# Reshaping a nanobody against a PC4-like domain, swap by swap

The surface this nanobody covers is part helix, part sheet. The helix offers two greasy valines among polar neighbours, while the adjoining strands bring a tyrosine, two isoleucines and two arginines. It belongs to a transcriptional coactivator p15 (PC4) C-terminal domain-containing protein from Amygdalobacter.

Target: MDTQTTSTNRRREPNETVKFVIKRHIAVLSEANSGWKRELNIVAWNDGPERYDIRDWNPEHKKMGRGIGLNENEVTALVKALSA

Starting nanobody: QVQLQESGGGLVQAGGSLRLSCAASGHTSDILIMGWFRQAPGKEREFVGAILWFIGSTSYADSVKDRFTISRDNAKNTVYLEMNNLKPEDTAVYYCAAAEKIYLRLDPASRYDYWGQGTQVTVSS

Structure prediction before any mutation:
């Protein structure tokens, strides 16, 4: 079983498996009673470039919820905004 | 604008431990990443590890993983490198570095805006 999952923003190819690799785990932001965690990771999708990614994951990291990817400038801006 | 000063280097026997400090001064509120690099004689400067300042998340080079620990003291604007189970191949000048942006890859030295002068660590066999 590979660790690939799909983005919920896709409008095409409903049966196509989305490949993903979690390159680096950074933090758990919250945990639900179900055991799912909202995490900040660095993820590469479908052999694409790495991005920061905030997303819900099941404990085995085999299933994912909706999330958002952030580039370096967006993460920098976010941290600076919260640190002000 | 930011000045970095390392301390805590010295001579230590193989298997021993040492803690390095890096004190930051000046416009330190702009620092988002602190990193440690090292340079052994005749070798290029190599990444040791880094810490995301506000989150505390750390990453390390494979050669030092499980032996070295980076921590921070925000009140003192200081990061530490705790080095355990030291080996002769850890002998190097250790440099502290800081960056004002968050990057996906923290190991390229070009990511870091400010650098300390370095502190010598010598591990005898």
């Amino acid at each position: 079983m590979d660790t690939q999952t799909t983005s919920t923003n896709r409008r095409r190819e409903p049966n196509e498996t989305v490949k993903f690799v979690i390159k680096r785990h950074i933090a758990v932001l919250s945990e639900a009673n179900s055991g799912w965690k909202r995490e900040l990771n660095i993820v590469a999708w479908n052999d694409g470039p790495e991005r920061y990614d905030i997303r819900d994951w099941n404990p085995e990291h085999k299933k994912m919820g909706r999330g958002i990817g952030l580039n370096e400038n967006e993460v920098t801006a976010l941290v600076k905004a919260l640190s002000a | 604008q930011v000045q970095l000063q390392e301390s805590g280097g010295g001579l230590v026997q193989a298997g021993g431990s040492l803690r390095l400090s890096c004190a930051a001064s000046g416009h330190t509120s702009d620092i988002l990443i602190m990193g440690w690099f090292r340079q052994a004689p005749g070798k290029e400067r190599e990444f040791v590890g880094a810490i995301l300042w506000f989150i505390g998340s750390t990453s390390y080079a494979d050669s030092v993983k499980d032996r070295f620990t980076i921590s921070r003291d925000n009140a003192k604007n200081t990061v530490y490198l705790e080095m355990n189970n030291l080996k002769p191949e850890d002998t190097a000048v250790y440099y502290c570095a800081a960056a004002e942006k968050i990057y996906l890859r923290l190991d390229p030295a070009s990511r870091y805006d400010y650098w300390g002068q370095g502190t010598q660590v010598t591990v005898s066999s």

Nothing here is assayed: all structures and effects on binding are model predictions. Numbering runs sequentially along each chain, not by an antibody scheme.

At the start, the binder's L32 (CDR1) and F54 (CDR2) rest on the helix, S57 (CDR2) reaches the strands, and CDR3 positions 102 to 104 span both. Each step is compared with the parent sequence, the best design so far.

## Step 1: I to V at position 33, Y to P at 103, R to K at 111

From what the model says, these swaps likely diminish binding. The variant has no reliable placement. The binder's I33 and R111 make no steady contact, but Y103 lies against target E72 and hydrogen-bonds through its backbone to target Y52. Proline, lacking a backbone NH, may disturb that arrangement.

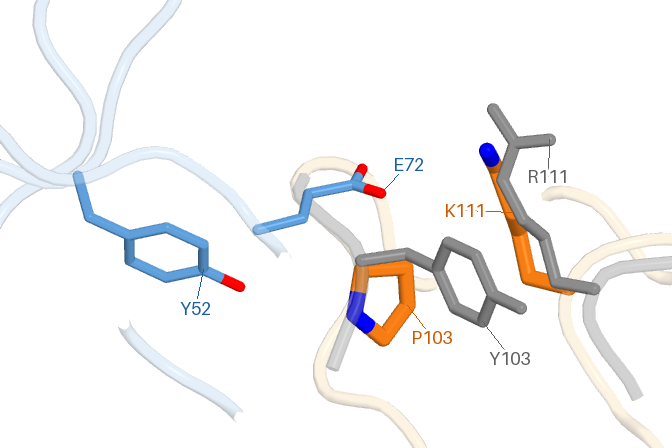
Y to P at 103 and R to K at 111 with target Y52 and E72; in close-ups, old side chains are gray, new ones orange and target residues blue. Throughout, dashed lines are the polar contacts of just the one model drawn; the discussion ignores those that don't recur across predictions.

## Step 2: L to E at position 32, Y to R at 103, L to E at 104

When it comes to this trio, predicted binding gets far worse. No convincing pose emerges. The binder's L32 covers target V79 and K80, and L104 nestles among target I42, E50, R51, Y52 and E72. Glutamate at 104 would bring negative charge beside two acids, one plausible culprit.

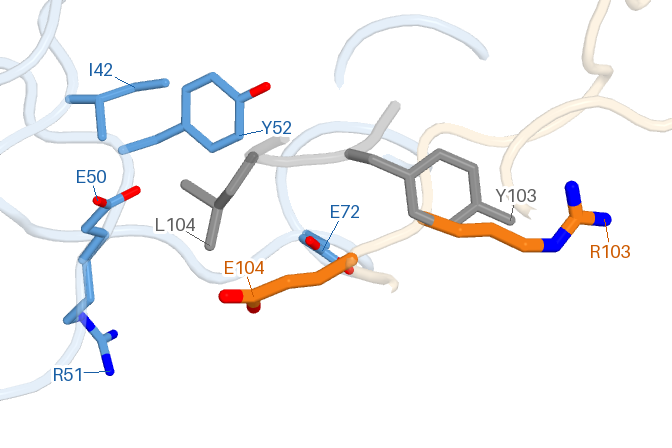
L to E at 104 and Y to R at 103, laid onto the parent's pose, with target I42, E50, R51, Y52 and E72.

## Step 3: S to L at position 57, I to Y at 102, Y to F at 103

Modelled binding deteriorates after these swaps, and the pose becomes uncertain. Leucine cannot reproduce serine's side-chain hydrogen bonding near target R24, and tyrosine may be too bulky where the binder's I102 fits against target Y52 and V75.

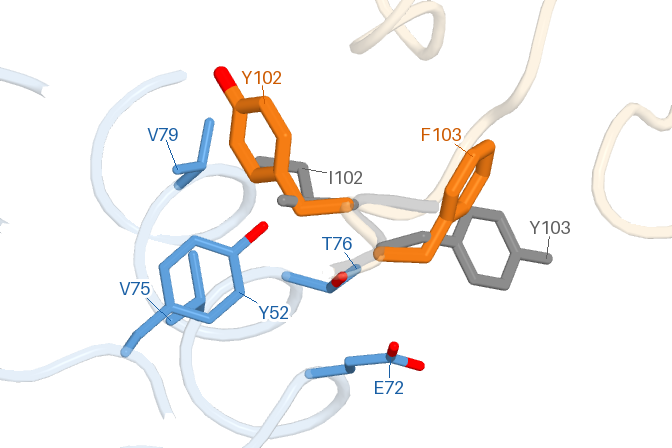
I to Y at 102 and Y to F at 103, with target Y52, E72, V75, T76 and V79.

## Step 4: K to H at position 101, R to Y at 105, L to I at 106

This variant is predicted to be much less able to bind. The original CDR3 residues only graze the target: 101 at N73 and T76, 105 at E50, and 106 at R24. Those light contacts don't explain why the model cannot place the variant.

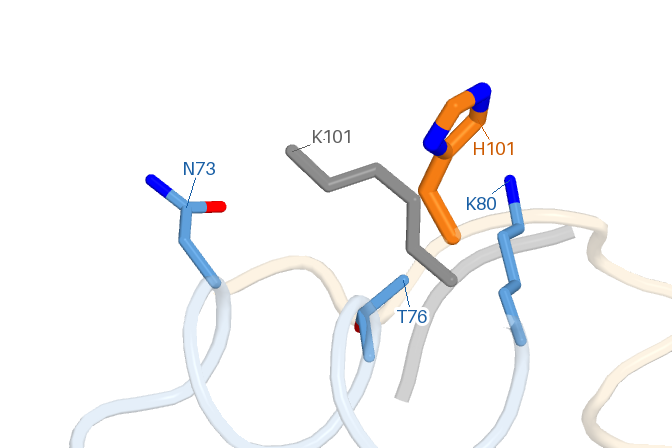
K to H at 101, laid onto the parent's pose, with target N73, T76 and K80.

## Step 5: S to R at position 59, Y to R at 103, L to I at 104

The model suggests essentially no effect on binding. The binder's I104 keeps leucine's contacts, and R103 adds a salt bridge to target E72. However, R59 in CDR2 puts positive charge beside target R24, which loses its hydrogen bond to binder S57. Gains and losses may cancel, and the parent stays.

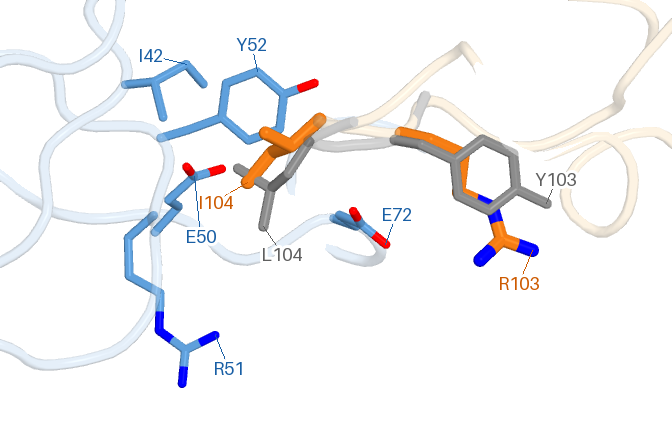
L to I at 104 and Y to R at 103, with target I42, E50, R51, Y52 and E72.

## Step 6: F to Y at position 54

With this swap, predicted binding stays about where it was. Either ring lies on target V79 and S83, and the added hydroxyl finds no new partner. The parent keeps phenylalanine.

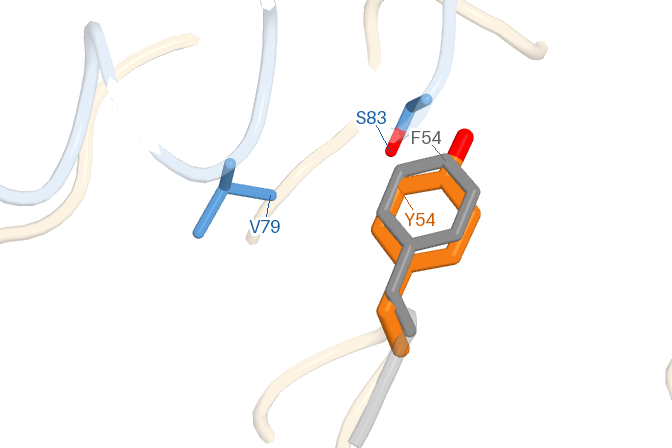
F to Y at 54, with target V79 and S83.

## Step 7: P to I at position 108

Computed binding remains comparable. Neither residue at this CDR3 position steadily touches the target. The binder's R111 gains a salt bridge to target E72, but the swap is not kept.

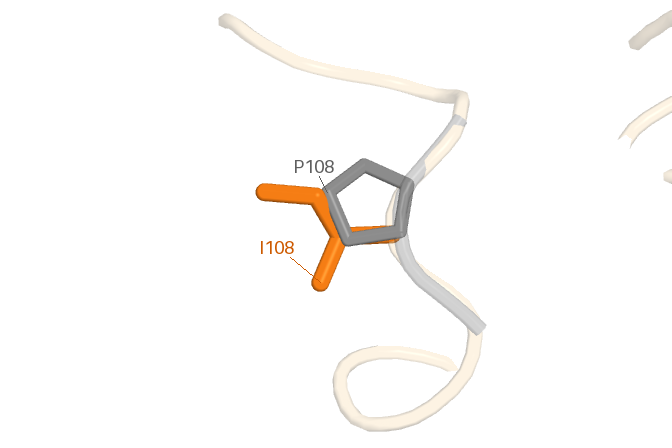
P to I at 108, with no target residue close enough to draw.

## Step 8: L to Q at position 32, F to Y at 54, I to L at 102

These swaps are expected to leave the binder better able to bind. Its L102 retains isoleucine's contacts and adds target V79 and a backbone hydrogen bond to target Y52, while Y103 loses its own. Q32 moves from target V79 and K80 to T76, Y54 keeps the old ring's contacts, and K101 gains a salt bridge to target E72.

Tyrosine alone was neutral, which points toward the other two swaps without separating them. All three enter the parent sequence.

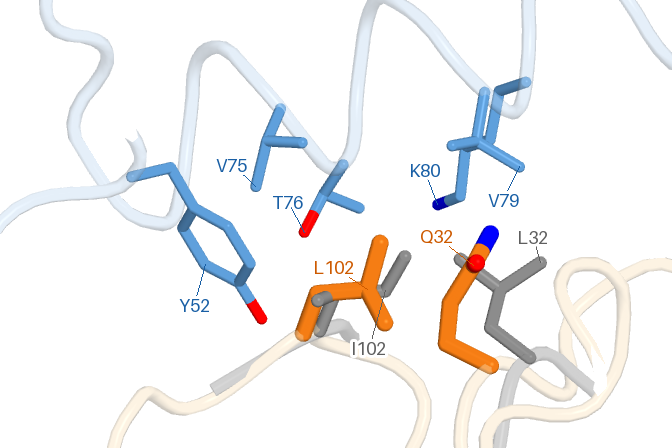
I to L at 102 and L to Q at 32, with target Y52, V75, T76, V79 and K80.

## Step 9: Q to L at position 32, Y to V at 54, L to V at 102

By the model's account, this set likely diminishes binding sharply. The binder's L32 regains target V79 and K80, but V54 loses target S83, and V102 loses target V79 and the backbone bond to target Y52. The K101 salt bridge also goes. The valines are probably too short, despite backbone bonds gained elsewhere.

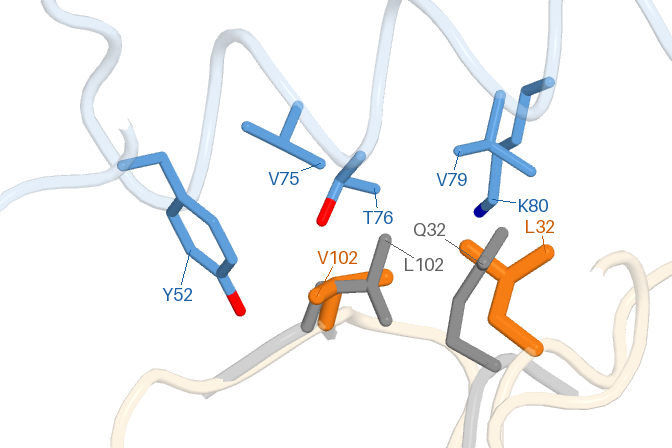
L to V at 102 and Q to L at 32, with target Y52, V75, T76, V79 and K80.

## Step 10: L to Q at position 52

Here, predicted binding gets far worse. Both CDR2 residues merely brush target R24 and I26, with glutamine also grazing target Y52, so contacts explain little. Perhaps the hydrophobic leucine supports the binder's own loops.

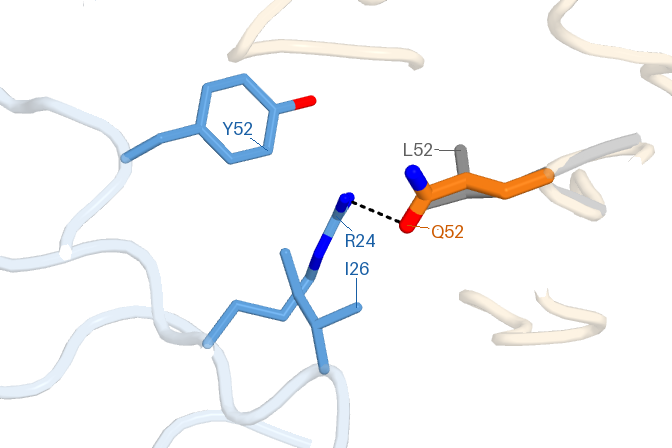
L to Q at binder position 52, with target R24, I26 and Y52.

## Step 11: S to K at position 57

Modelled binding deteriorates. Lysine trades serine's hydrogen bond to target R24 for one to the target's H25 backbone, and leans on target I26. A long, positive side chain may sit poorly near that arginine.

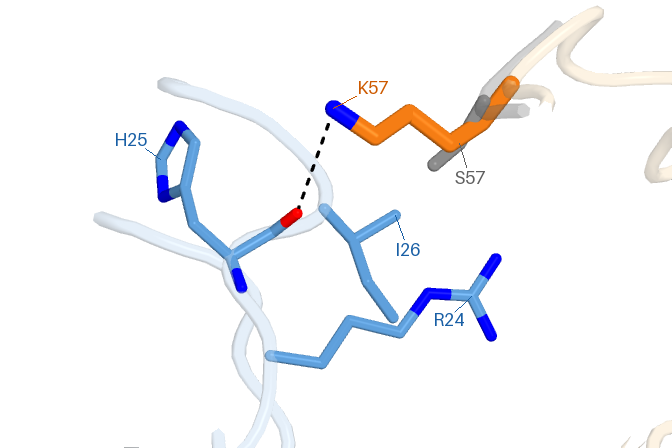
S to K at 57, with target R24, H25 and I26.

## Step 12: Y to A at position 54, S to R at 59, L to A at 104

The model sees this variant as far less able to bind, and finds no dependable pose. The alanines remove both the ring over target V79 and the leucine beside target I42 and Y52, probably costing substantial packing. R59 again risks repelling target R24.

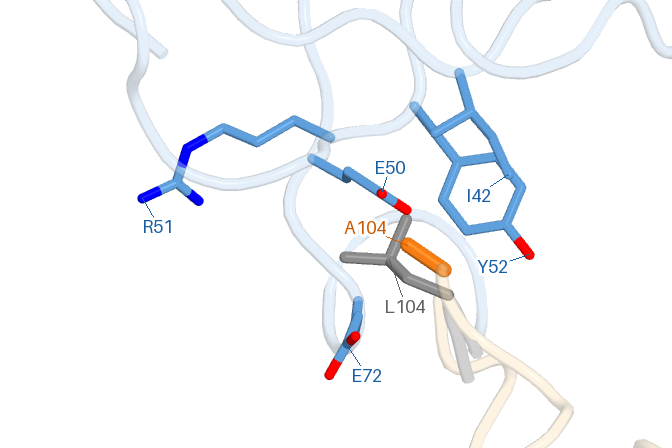
L to A at 104, with target I42, E50, R51, Y52 and E72.

## Step 13: T to A at position 58, S to A at 59, L to Q at 106

According to the model, these swaps likely weaken binding greatly. The pose is unresolved, although all three original residues only skim target R24. The contacts offer no clear explanation.

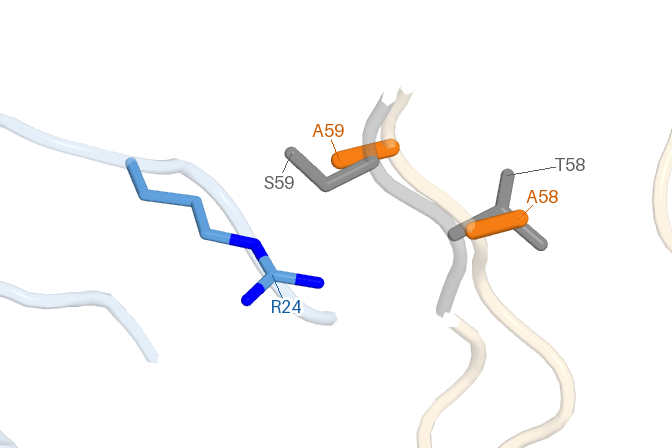
S to A at 59 and T to A at 58, laid onto the parent's pose, with target R24.

## Step 14: Q to H at position 32, K to H at 101, L to W at 106

For this combination, predicted binding gets much worse, with no trustworthy pose. The binder's K101 pairs with target E72 and hydrogen-bonds to target N73, which a shorter, mostly neutral histidine would struggle to match. Histidine replacing Q32 on target T76, or bulky tryptophan near target R24, could also contribute.

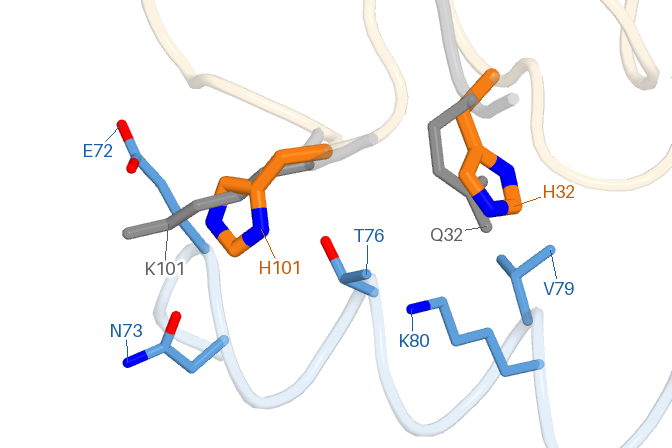
K to H at 101 and Q to H at 32, with target E72, N73, T76, V79 and K80.

## Step 15: E to Q at position 100, Y to K at 103, L to Y at 104

Computed binding declines. The binder's Y104 gives up target I42 but adds target N71 and hydrogen bonds to target R24 and E72. K103 stops packing on target E72 and bonds through its backbone to target R24 and Y52, while Q100 no longer grazes target K80. K101 loses its salt bridge, which may help outweigh the gains.

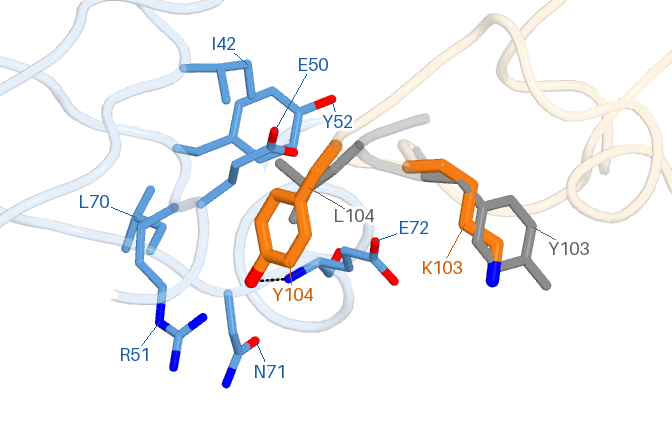
L to Y at 104 and Y to K at 103, with target I42, E50, R51, Y52, N71 and E72.

## Step 16: R to K at position 111

This swap is predicted to leave the binder better able to bind. Neither CDR3 residue steadily contacts the target, so the effect is presumably indirect. The binder's Y103 recovers its backbone bond to target Y52, and L106 settles on target R24, though S57 loses its bond there. K111 joins the parent sequence.

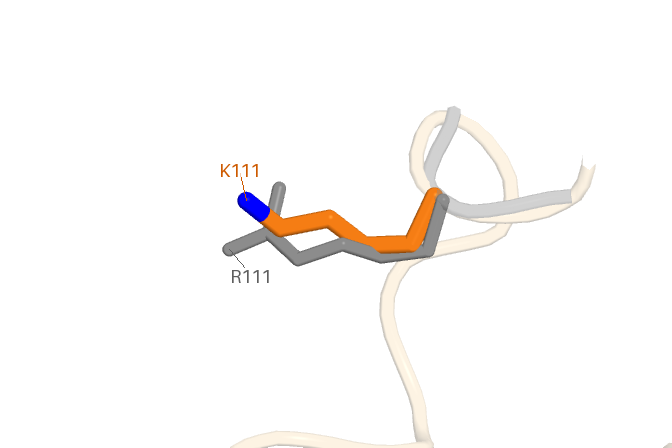
R to K at 111, with no target residue close enough to draw.

## Step 17: L to Y at position 104, P to I at 108, A to L at 109

From what the model says, these swaps likely enhance binding. The binder's Y104 again exchanges target I42 for N71, adding a backbone bond to target R24 and a hydrogen bond to the target's E72 backbone. This time Y103 and the K101 salt bridge remain. I108 and L109 make no steady contact, so tyrosine is a plausible contributor, though never tested alone. All three are carried forward.

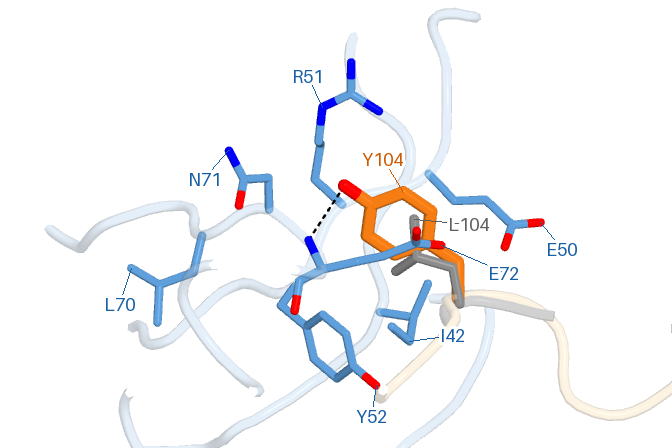
L to Y at 104, with target I42, E50, R51, Y52, N71 and E72.

## Step 18: L to I at position 102, Y to R at 103, L to I at 106

Under these swaps, predicted binding gets far worse, and the model cannot settle on a pose. Isoleucine branches nearer the backbone than leucine, perhaps spoiling the fit of 102 against target Y52, V75 and V79, or of 106 against target R24. Arginine also replaces the ring on target E72, though step 5 tolerated that.

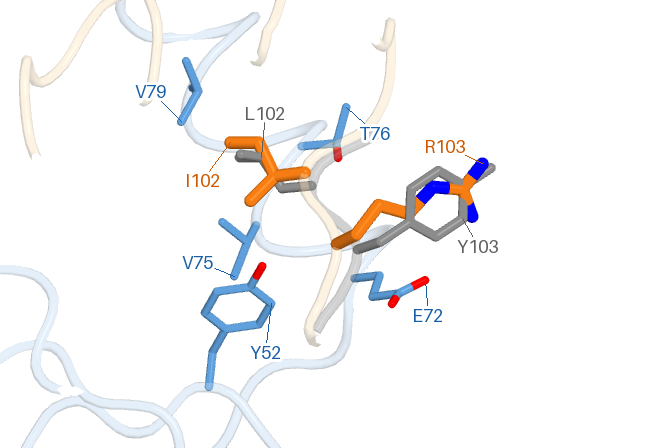
L to I at 102 and Y to R at 103, with target Y52, E72, V75, T76 and V79.

## What this target wants

The best design comes from step 17, with a confidently modelled interface and far better predicted binding than the start. Its changes are Q32, Y54, L102, Y104, I108, L109 and K111.

Final nanobody: QVQLQESGGGLVQAGGSLRLSCAASGHTSDIQIMGWFRQAPGKEREFVGAILWYIGSTSYADSVKDRFTISRDNAKNTVYLEMNNLKPEDTAVYYCAAAEKLYYRLDILSKYDYWGQGTQVTVSS

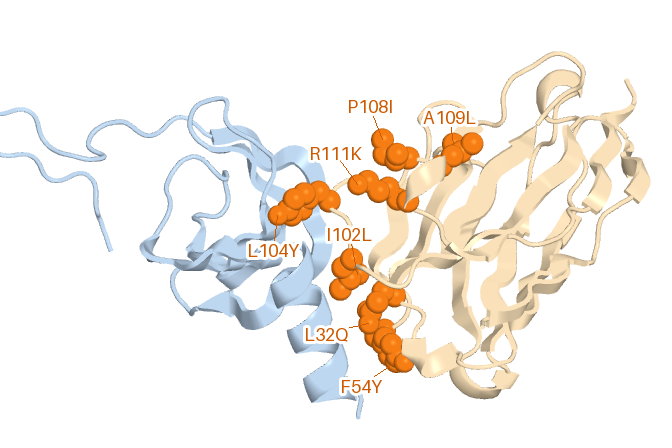
The final complex, with the target pale blue, the binder pale orange and changed side chains as orange spheres.

The predictions favor an interface carried by binder positions 101 to 104: lysine at 101 for target E72 and N73, leucine at 102 for target Y52, V75 and V79, and tyrosines at 103 and 104 around target E72, with backbone hydrogen bonds anchoring the loop. Along the helix, they favor an aromatic ring at 54 over target V79 and S83, and accommodate glutamine at 32 on target T76.

Around that core, the model prefers leucine to glutamine at binder position 52, serine to lysine at 57, and lysine to arginine at 111. It argues for caution with small side chains at 54, 102 and 104, acid at 104, proline at 103, histidine at 101 and replacing L106, although those warnings all come from combined swaps.